Client: The target is the DipZ thioredoxin-like C-terminal domain-containing protein from Alphaproteobacteria.

Target sequence: MHERPRAELQIRNRLRPNAYRPKGDWTVCKDNATLNQPGGAITCRFHARDLHLVLGPSADDKPPRFKVLVDGKAPGADHGAYIDENGDGTMSDQRLYQLVRQSGAVGGRLFEIQFLDVGAQAFAFTFG

Starting nanobody, numbered sequentially: EVQLVESGGGLVQAGGSLRLSCVASGITLSGRLTAWYRQPPGNERDWVATIFRGLTFYADSVKGRFTVSRDNAKNTLYLQMNSLEPEDTATYYCWDDEDDIWGQGTLVTVSS

Predicted starting complex, target first:
């Protein structure tokens, strides 16, 4: 295994919103993190109506699949425009993906995105 | 004290099988991202398999031959290795992502 720095983002079950934690083996660059093996994830505790994540494939031949969880469960009615109610999506190109839009009252939630294939790049979260 | 302890390595003939164990103490493995890596002699450490929330993932070189699993009651991660080849010779390590800890490793030697 090549030794690679972990992402600077850190989730330590802190009370502060918008803390991020990558899980798995990631290569961290100035502008992105690239997943080296399948099965990694990013978690983020947030308090906002919308959660967006800039994602893109590192290769252009097969869109990486991913699955979103909110508080450990499928997002259901809170799914964003780029995933279904089960949380399933693919990243066919680099863009801002609306992954969660809370349908009722806005509360603090635990976001998780699981990357089922290699080649996922993550760039930035935004919240609305 | 948080510890991962691998066991089950040894000498086996090509075509044989071994089951490696990684017993965790000081942490609970259930729900965590945990993985097996291996370091062949004179080479860098390579990823082998990952288990996370019931999902399993494998390096292409071991797909169909190796199976990663976890017994939550025993707090133990397993790697079942079948159809072993000399290229599987390595020290095998388990790794826990959340605490970023490694075991001491268990040596597997596959002879022809």
């Amino acid at each position: 295994m090549h030794e690679r720095p972990r992402a600077e983002l850190q989730i330590r079950n802190r009370l502060r919103p918008n803390a991020y934690r990558p899980k798995g083996d990631w290569t961290v660059c100035k502008d992105n993190a690239t997943l080296n093996q399948p099965g990694g994830a990013i978690t983020c505790r947030f308090h906002a109506r919308d959660l967006h994540l800039v994602l893109g494939p590192s290769a252009d031949d097969k869109p990486p699949r991913f699955k979103v969880l909110v508080d450990g469960k499928a997002p259901g009615a809170d799914h964003g425009a780029y995933i279904d109610e089960n949380g399933d999506g693919t990243m066919s190109d680099q863009r801002l993906y609306q992954l969660v839009r809370q349908s009722g009252a806005v509360g603090g939630r635990l976001f998780e995105i699981q990357f089922l294939d290699v080649g996922a790049q993550a760039f930035a979260f935004t919240f609305g | 004290e948080v510890q991962l302890v691998e066991s089950g390595g040894g000498l086996v003939q090509a075509g044989g099988s071994l089951r490696l164990s990684c017993v965790a103490s000081g942490i609970t493995l259930s729900g965590r991202l945990t993985a097996w890596y291996r370091q062949p002699p004179g080479n860098e450490r390579d990823w082998v398999a990952t288990i996370f929330r019931g999902l399993t993932f494998y390096a292409d070189s071991v797909k169909g031959r190796f199976t990663v699993s976890r017994d939550n009651a025993k707090n133990t991660l397993y790697l079942q290795m079948n159809s072993l080849e000399p290229e599987d010779t390595a020290t095998y390590y388990c790794w826990d992502d959340e605490d970023d800890i490694w075991g001491q490793g268990t040596l597997v030697t596959v002879s022809s």

Consultant: All structures and outcomes here are model predictions, with no experimental testing behind them.

Client: What does D97S do? The binder's Asp97, in CDR3, forms a salt bridge with target Arg6, rests against Lys23 and hydrogen-bonds to the Gly24 backbone.

Consultant: It is expected to hurt, and the mutant has no reliable placement on the target. Serine is shorter and uncharged, so losing the salt bridge may be the cost in this sequence.

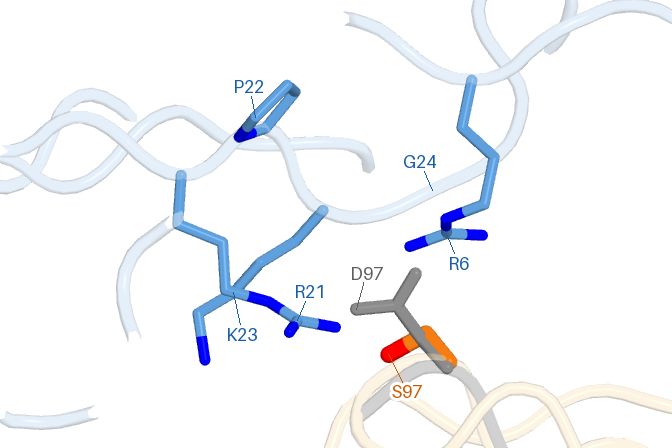
D97S beside target Arg6, Lys23 and Gly24, with the old side chain gray, the new one orange and target residues blue. These views use one predicted model apiece and draw its polar contacts as dashes; the text goes by what most predictions agree on, which may be fewer bonds.

Client: And F52Y in CDR2, where the phenylalanine lies against target Ala41?

Consultant: This is a better predicted binder and becomes the parent sequence. Tyr52 contacts target Lys23 and hydrogen-bonds to Glu112. The added hydroxyl probably gives the ring a polar anchor.

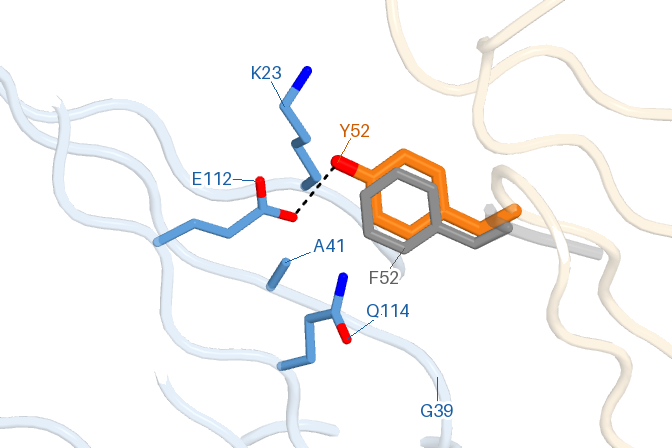
F52Y with target Lys23, Ala41 and Glu112.

Client: What about L55H? That CDR2 leucine only grazes target Gln114.

Consultant: Predicted binding is essentially unchanged, so the parent keeps leucine. Histidine grazes the same residue, suggesting a peripheral position.

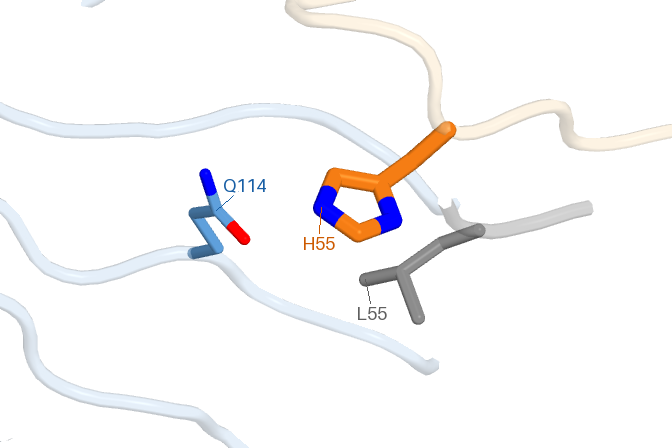
L55H near target Gln114.

Client: Leu33 in CDR1 sits against target Lys23 and Gly24. How does L33K fare?

Consultant: It is expected to hurt badly, and no convincing complex emerges. Lysine likely brings a positive charge too near the target's Lys23, where a nonpolar side chain fits comfortably.

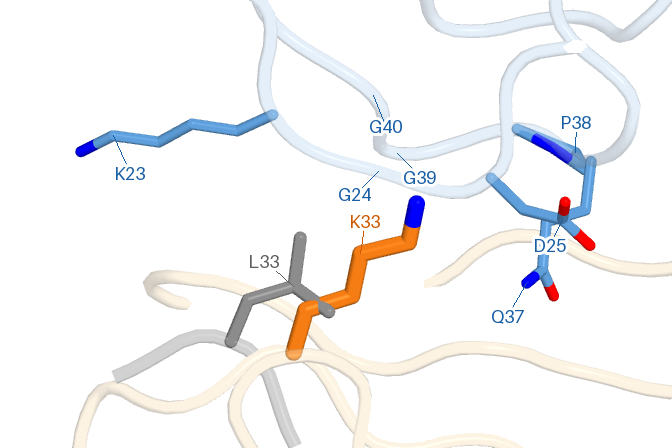
L33K with target Lys23 and Gly24.

Client: Take T50A+Y52I, both in CDR2. Thr50 brushes target Pro38, while Tyr52 contacts Lys23 and bonds to Glu112.

Consultant: That is a much poorer predicted binder, with an uncertain binding mode. Isoleucine cannot supply tyrosine's hydrogen bond, a plausible cause, though the two substitutions cannot be judged separately.

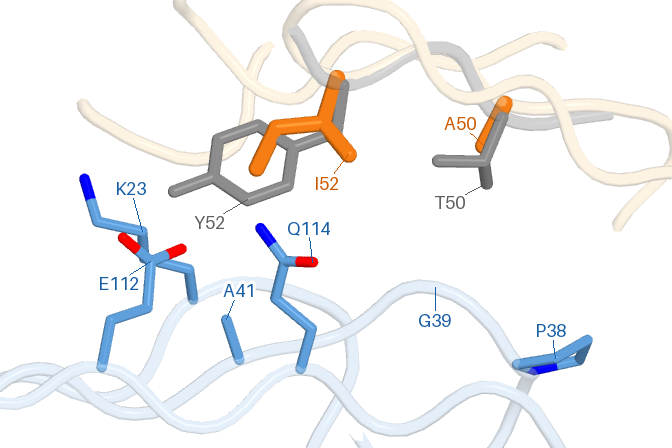
T50A+Y52I with target Lys23, Pro38 and Glu112.

Client: What happens with F57L? This CDR2 ring covers target Pro38, Gly39 and Leu116.

Consultant: The substitution is expected to hurt. Leu57 keeps Pro38 and Leu116 but loses Gly39, even as binder Leu55 picks up target Leu116. A flat ring probably covers this patch more fully.

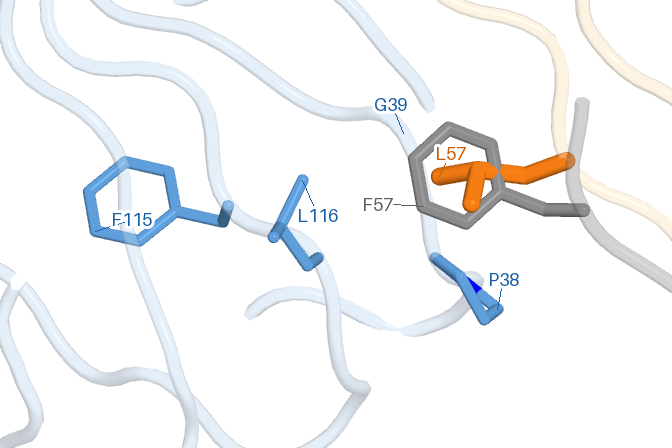
F57L with target Pro38, Gly39 and Leu116.

Client: Would Y52Q preserve what tyrosine does at target Lys23 and Glu112?

Consultant: It is a far poorer predicted binder and finds no dependable pose. Glutamine can donate a hydrogen bond, but presumably lacks the ring's reach and packing surface.

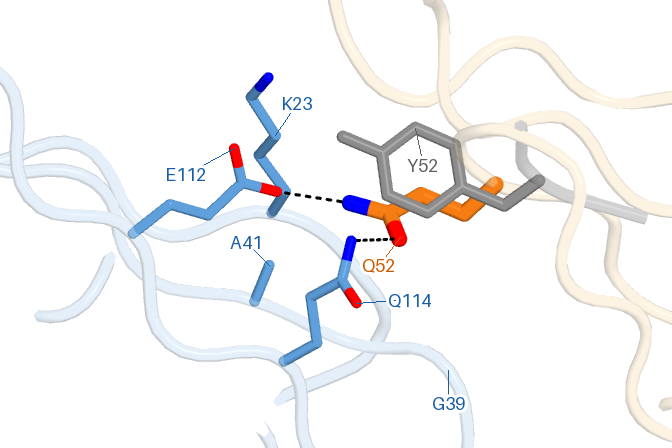
Y52Q with target Lys23 and Glu112.

Client: And Y52W, with a larger ring facing those same target residues?

Consultant: This too is expected to hurt greatly, leaving the placement unresolved. Tryptophan is bulkier and holds its hydrogen-bond donor elsewhere, so aromatic character alone seems insufficient.

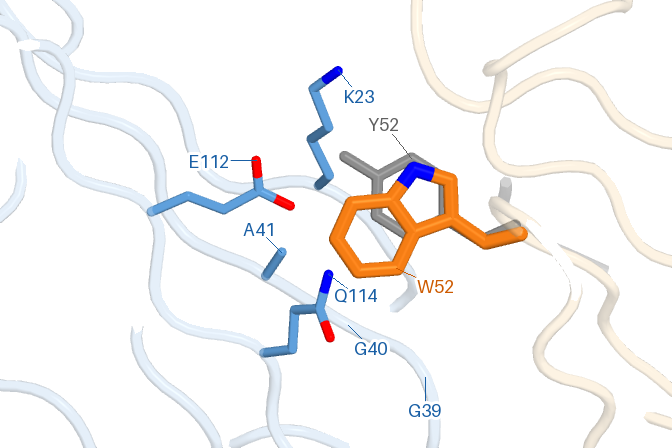
Y52W with target Lys23, Ala41 and Glu112.

Client: How about L33V, at the leucine touching target Lys23 and Gly24?

Consultant: The prediction hardly moves, and the parent stays. Valine keeps both contacts, and binder Asp97 now also packs against target Gly24. A smaller nonpolar side chain apparently suffices.

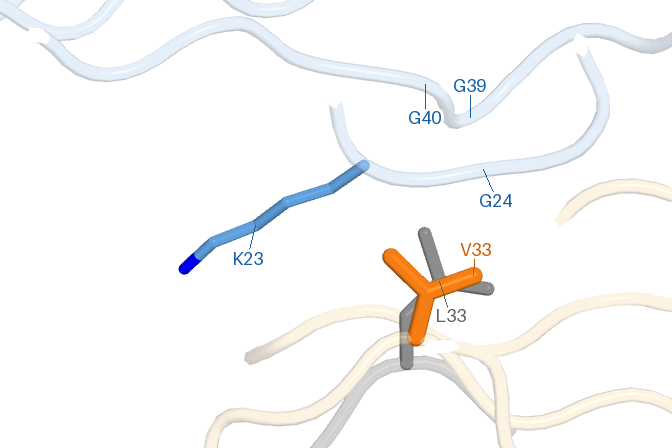
L33V with target Lys23 and Gly24.

Client: Asp100 in CDR3 has no lasting contact with the target. What does D100N do?

Consultant: It is expected to help, and this mutant becomes the parent. Asn100 only skims target Arg6, which does not explain the gain. Removing a charge from the acidic CDR3 might favor a useful loop shape.

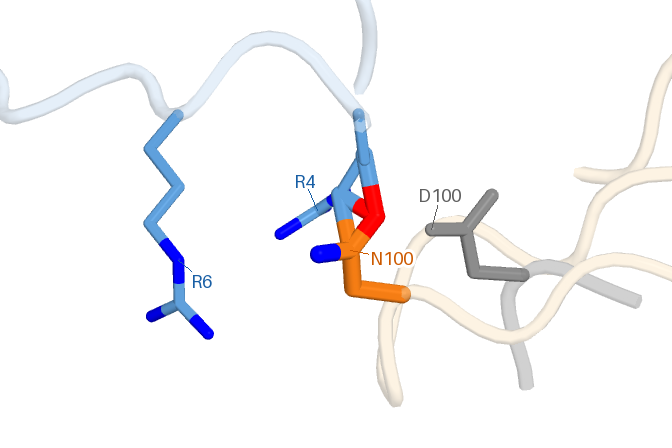
D100N near target Arg4 and Arg6.

Client: What of F57W, enlarging the ring over target Pro38, Gly39 and Leu116?

Consultant: It is a poorer predicted binder. Yet Trp57 keeps those contacts and adds a hydrogen bond to the Leu116 backbone, while binder Glu98 gains a salt bridge with target Arg21. The contacts leave this decline unexplained.

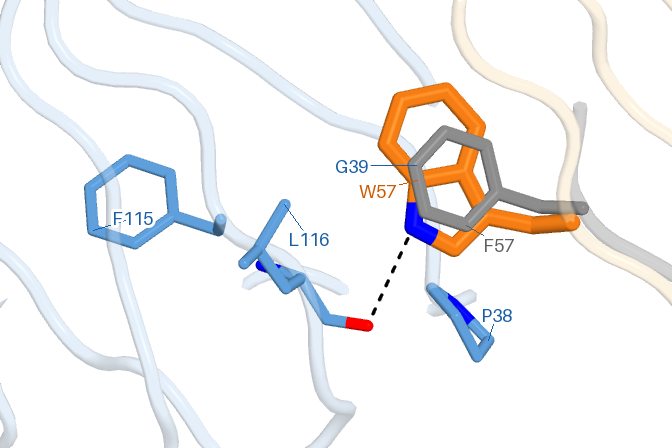
F57W with target Pro38, Gly39 and Leu116.

Client: Consider Y52H+N100R. In this parent, Tyr52 packs against target Lys23, Ala41 and Glu112, with its hydrogen bond to Glu112, and Asn100 skims Arg6.

Consultant: The pair is expected to hurt. His52 touches its surroundings only lightly, Arg100 makes no lasting contact, and binder Leu33 loses target Gly24. Histidine may be too short to bond with Glu112, but either substitution could contribute.

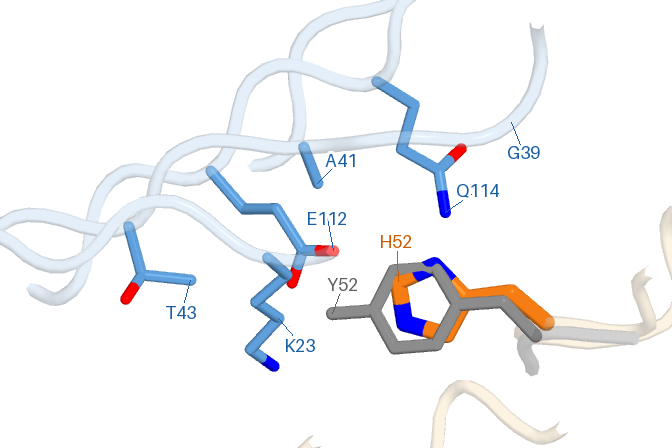
Y52H with target Lys23, Ala41 and Glu112.

Client: Arg53 in CDR2 lies against target Glu112 and forms a salt bridge with it. What about R53E?

Consultant: That is a much poorer predicted binder, without a trustworthy pose. Reversing the charge probably turns attraction to Glu112 into repulsion.

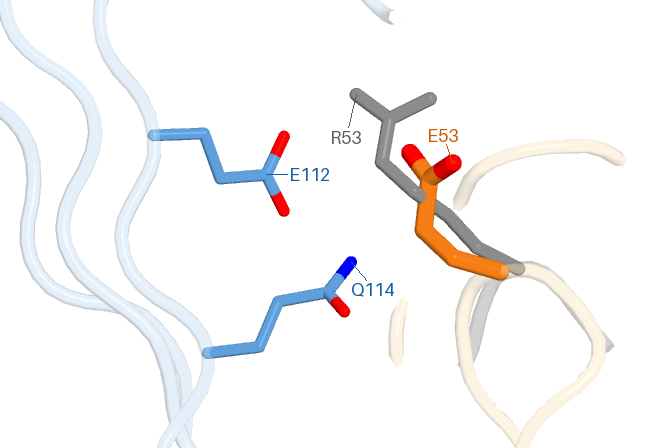
R53E facing target Glu112 and Gln114.

Client: And R53K+N100D, changing both the partner of target Glu112 and the asparagine near target Arg6?

Consultant: Together they are expected to hurt severely, and the binding mode becomes unclear. Lysine keeps the charge but may miss arginine's forked hydrogen-bond geometry. However, N100D undoes an earlier gain, so lysine's share is unknown.

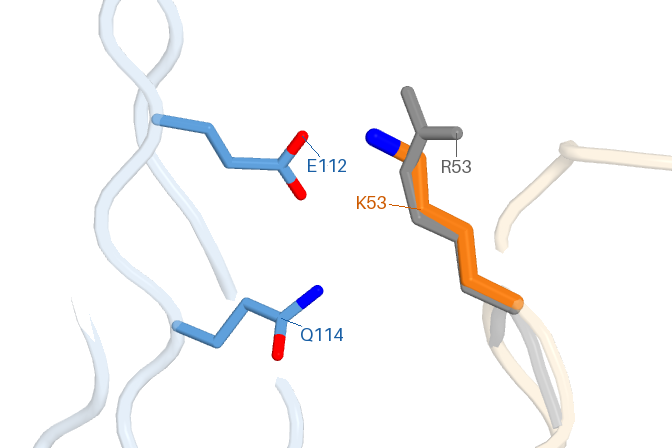
R53K facing target Glu112 and Gln114.

Client: Trp95 in CDR3 rests on target Gly24. How does W95E turn out?

Consultant: It is a far poorer predicted binder, with no settled position on the target. Glycine leaves the backbone accessible to a broad ring, which a charged glutamate likely cannot replace. The tryptophan may also support the binder's own loop.

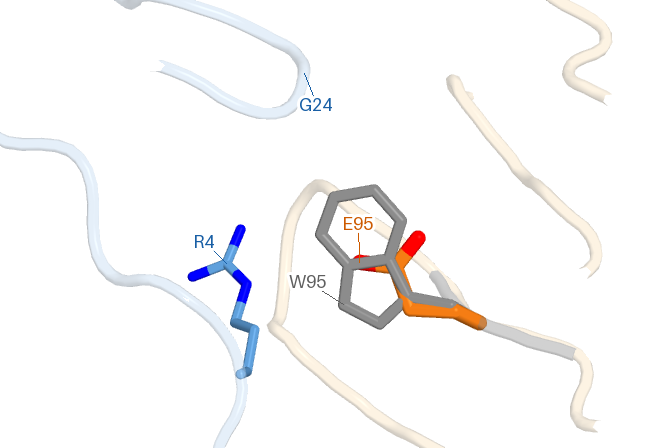
W95E near target Arg4 and Gly24.

Client: What does Y52F do in this parent, where tyrosine contacts target Lys23 and Ala41 and bonds to Glu112?

Consultant: It is expected to hurt a great deal. Phe52 loses the hydrogen bond and makes only glancing contacts. Since just the hydroxyl is removed, that group appears to hold the ring in place.

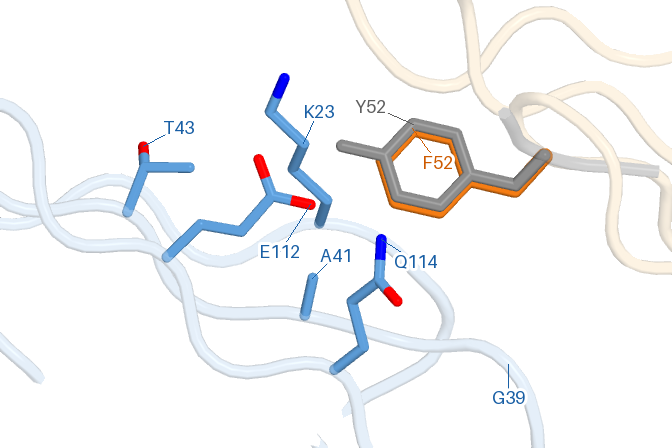
Y52F with target Lys23, Ala41 and Glu112.

Client: Next is R53T+F57L, replacing the arginine paired with target Glu112 and the ring over Pro38, Gly39 and Leu116.

Consultant: This mutant is a much poorer predicted binder. Thr53 merely brushes target Gln114, and Leu57 loses Leu116. New contacts from binder Tyr52, Leu55 and Glu98 to target Lys23, Leu116 and Arg21, respectively, do not compensate. F57L is already unfavorable alone, and losing the salt bridge probably adds to the cost.

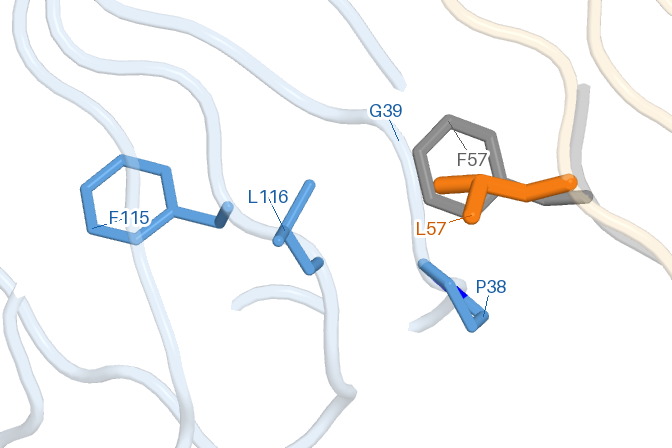
F57L with target Pro38, Gly39 and Leu116.

Client: What about F57W+D97S? Phe57 covers target Pro38, Gly39 and Leu116, while Asp97 now touches Lys23 and bonds to the Gly24 backbone.

Consultant: The combination is expected to help and becomes the parent, although each substitution was unfavorable alone. Trp57 keeps the patch covered and bonds to the Leu116 backbone. Ser97 retains the Gly24 hydrogen bond and packs against that residue. Binder Leu33 gains target Gly40 and binder Tyr52 gains Gln114, though binder Arg53 comes near the like charge of Lys23.

The smaller serine may let the binder settle in a way that suits tryptophan. Asp97 also has no salt bridge with Arg6 to lose by this stage, unlike in the starting design.

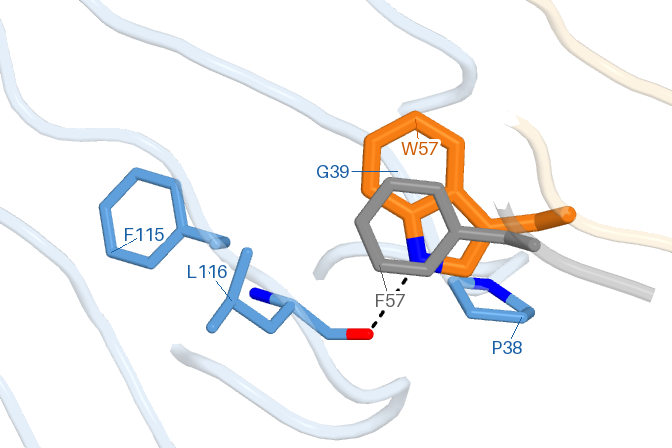
F57W with target Pro38, Gly39 and Leu116.

Client: And R53Y+S97R? Arg53 pairs with target Glu112 near Lys23, and Ser97 sits against Gly24, bonded to its backbone.

Consultant: They are expected to hurt substantially, and no credible pose remains. Tyrosine gives up the salt bridge, while arginine may crowd Gly24 and repel target Lys23. Either could be responsible.

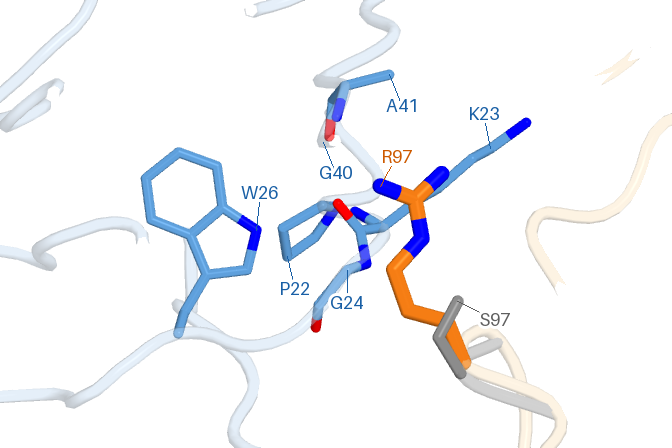
S97R with target Lys23 and Gly24.

Client: Which design is best overall?

Consultant: The one carrying F52Y+F57W+D97S+D100N. It is a far better predicted binder than the start, with a confidently modelled interface.

Final sequence: EVQLVESGGGLVQAGGSLRLSCVASGITLSGRLTAWYRQPPGNERDWVATIYRGLTWYADSVKGRFTVSRDNAKNTLYLQMNSLEPEDTATYYCWDSEDNIWGQGTLVTVSS

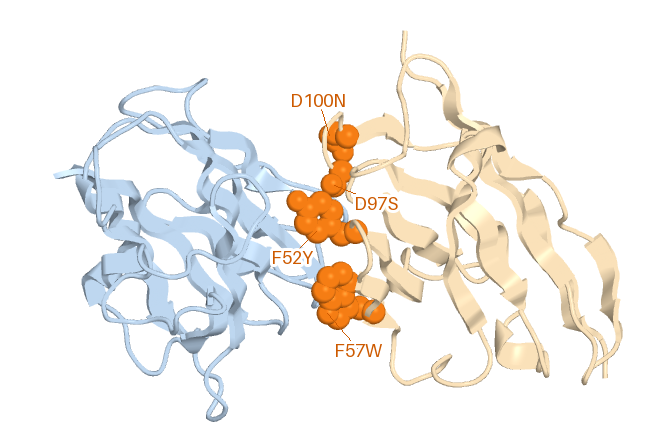
The final complex, with the target pale blue, the binder pale orange and side chains that differ from the start as orange spheres.

Client: What does this target want from a binder?

Consultant: The predictions favor Tyr52 and Arg53 in CDR2, meeting target Glu112 with a hydrogen bond and a salt bridge. Position 57 favors an aromatic ring over target Pro38, Gly39 and Leu116, with tryptophan coming out ahead only alongside Ser97.

Around target Lys23 and Gly24, they favor leucine or valine at binder position 33, the broad ring of Trp95, and a short hydrogen-bonding side chain at 97. Asparagine is preferred to aspartate at 100, where it ends up against target Glu8. Binder Glu98 pairs with target Lys23, and framework Tyr37 and Trp47 meet target Asp25 and Gln37 with Pro38, respectively, though these three positions are never varied.

The predictions argue against replacing Tyr52 or Arg53, shrinking the ring at 57, or putting lysine at 33 or glutamate at 95. They also show that extra contacts need not mean a better design, and that a substitution's effect can depend on the rest of the sequence.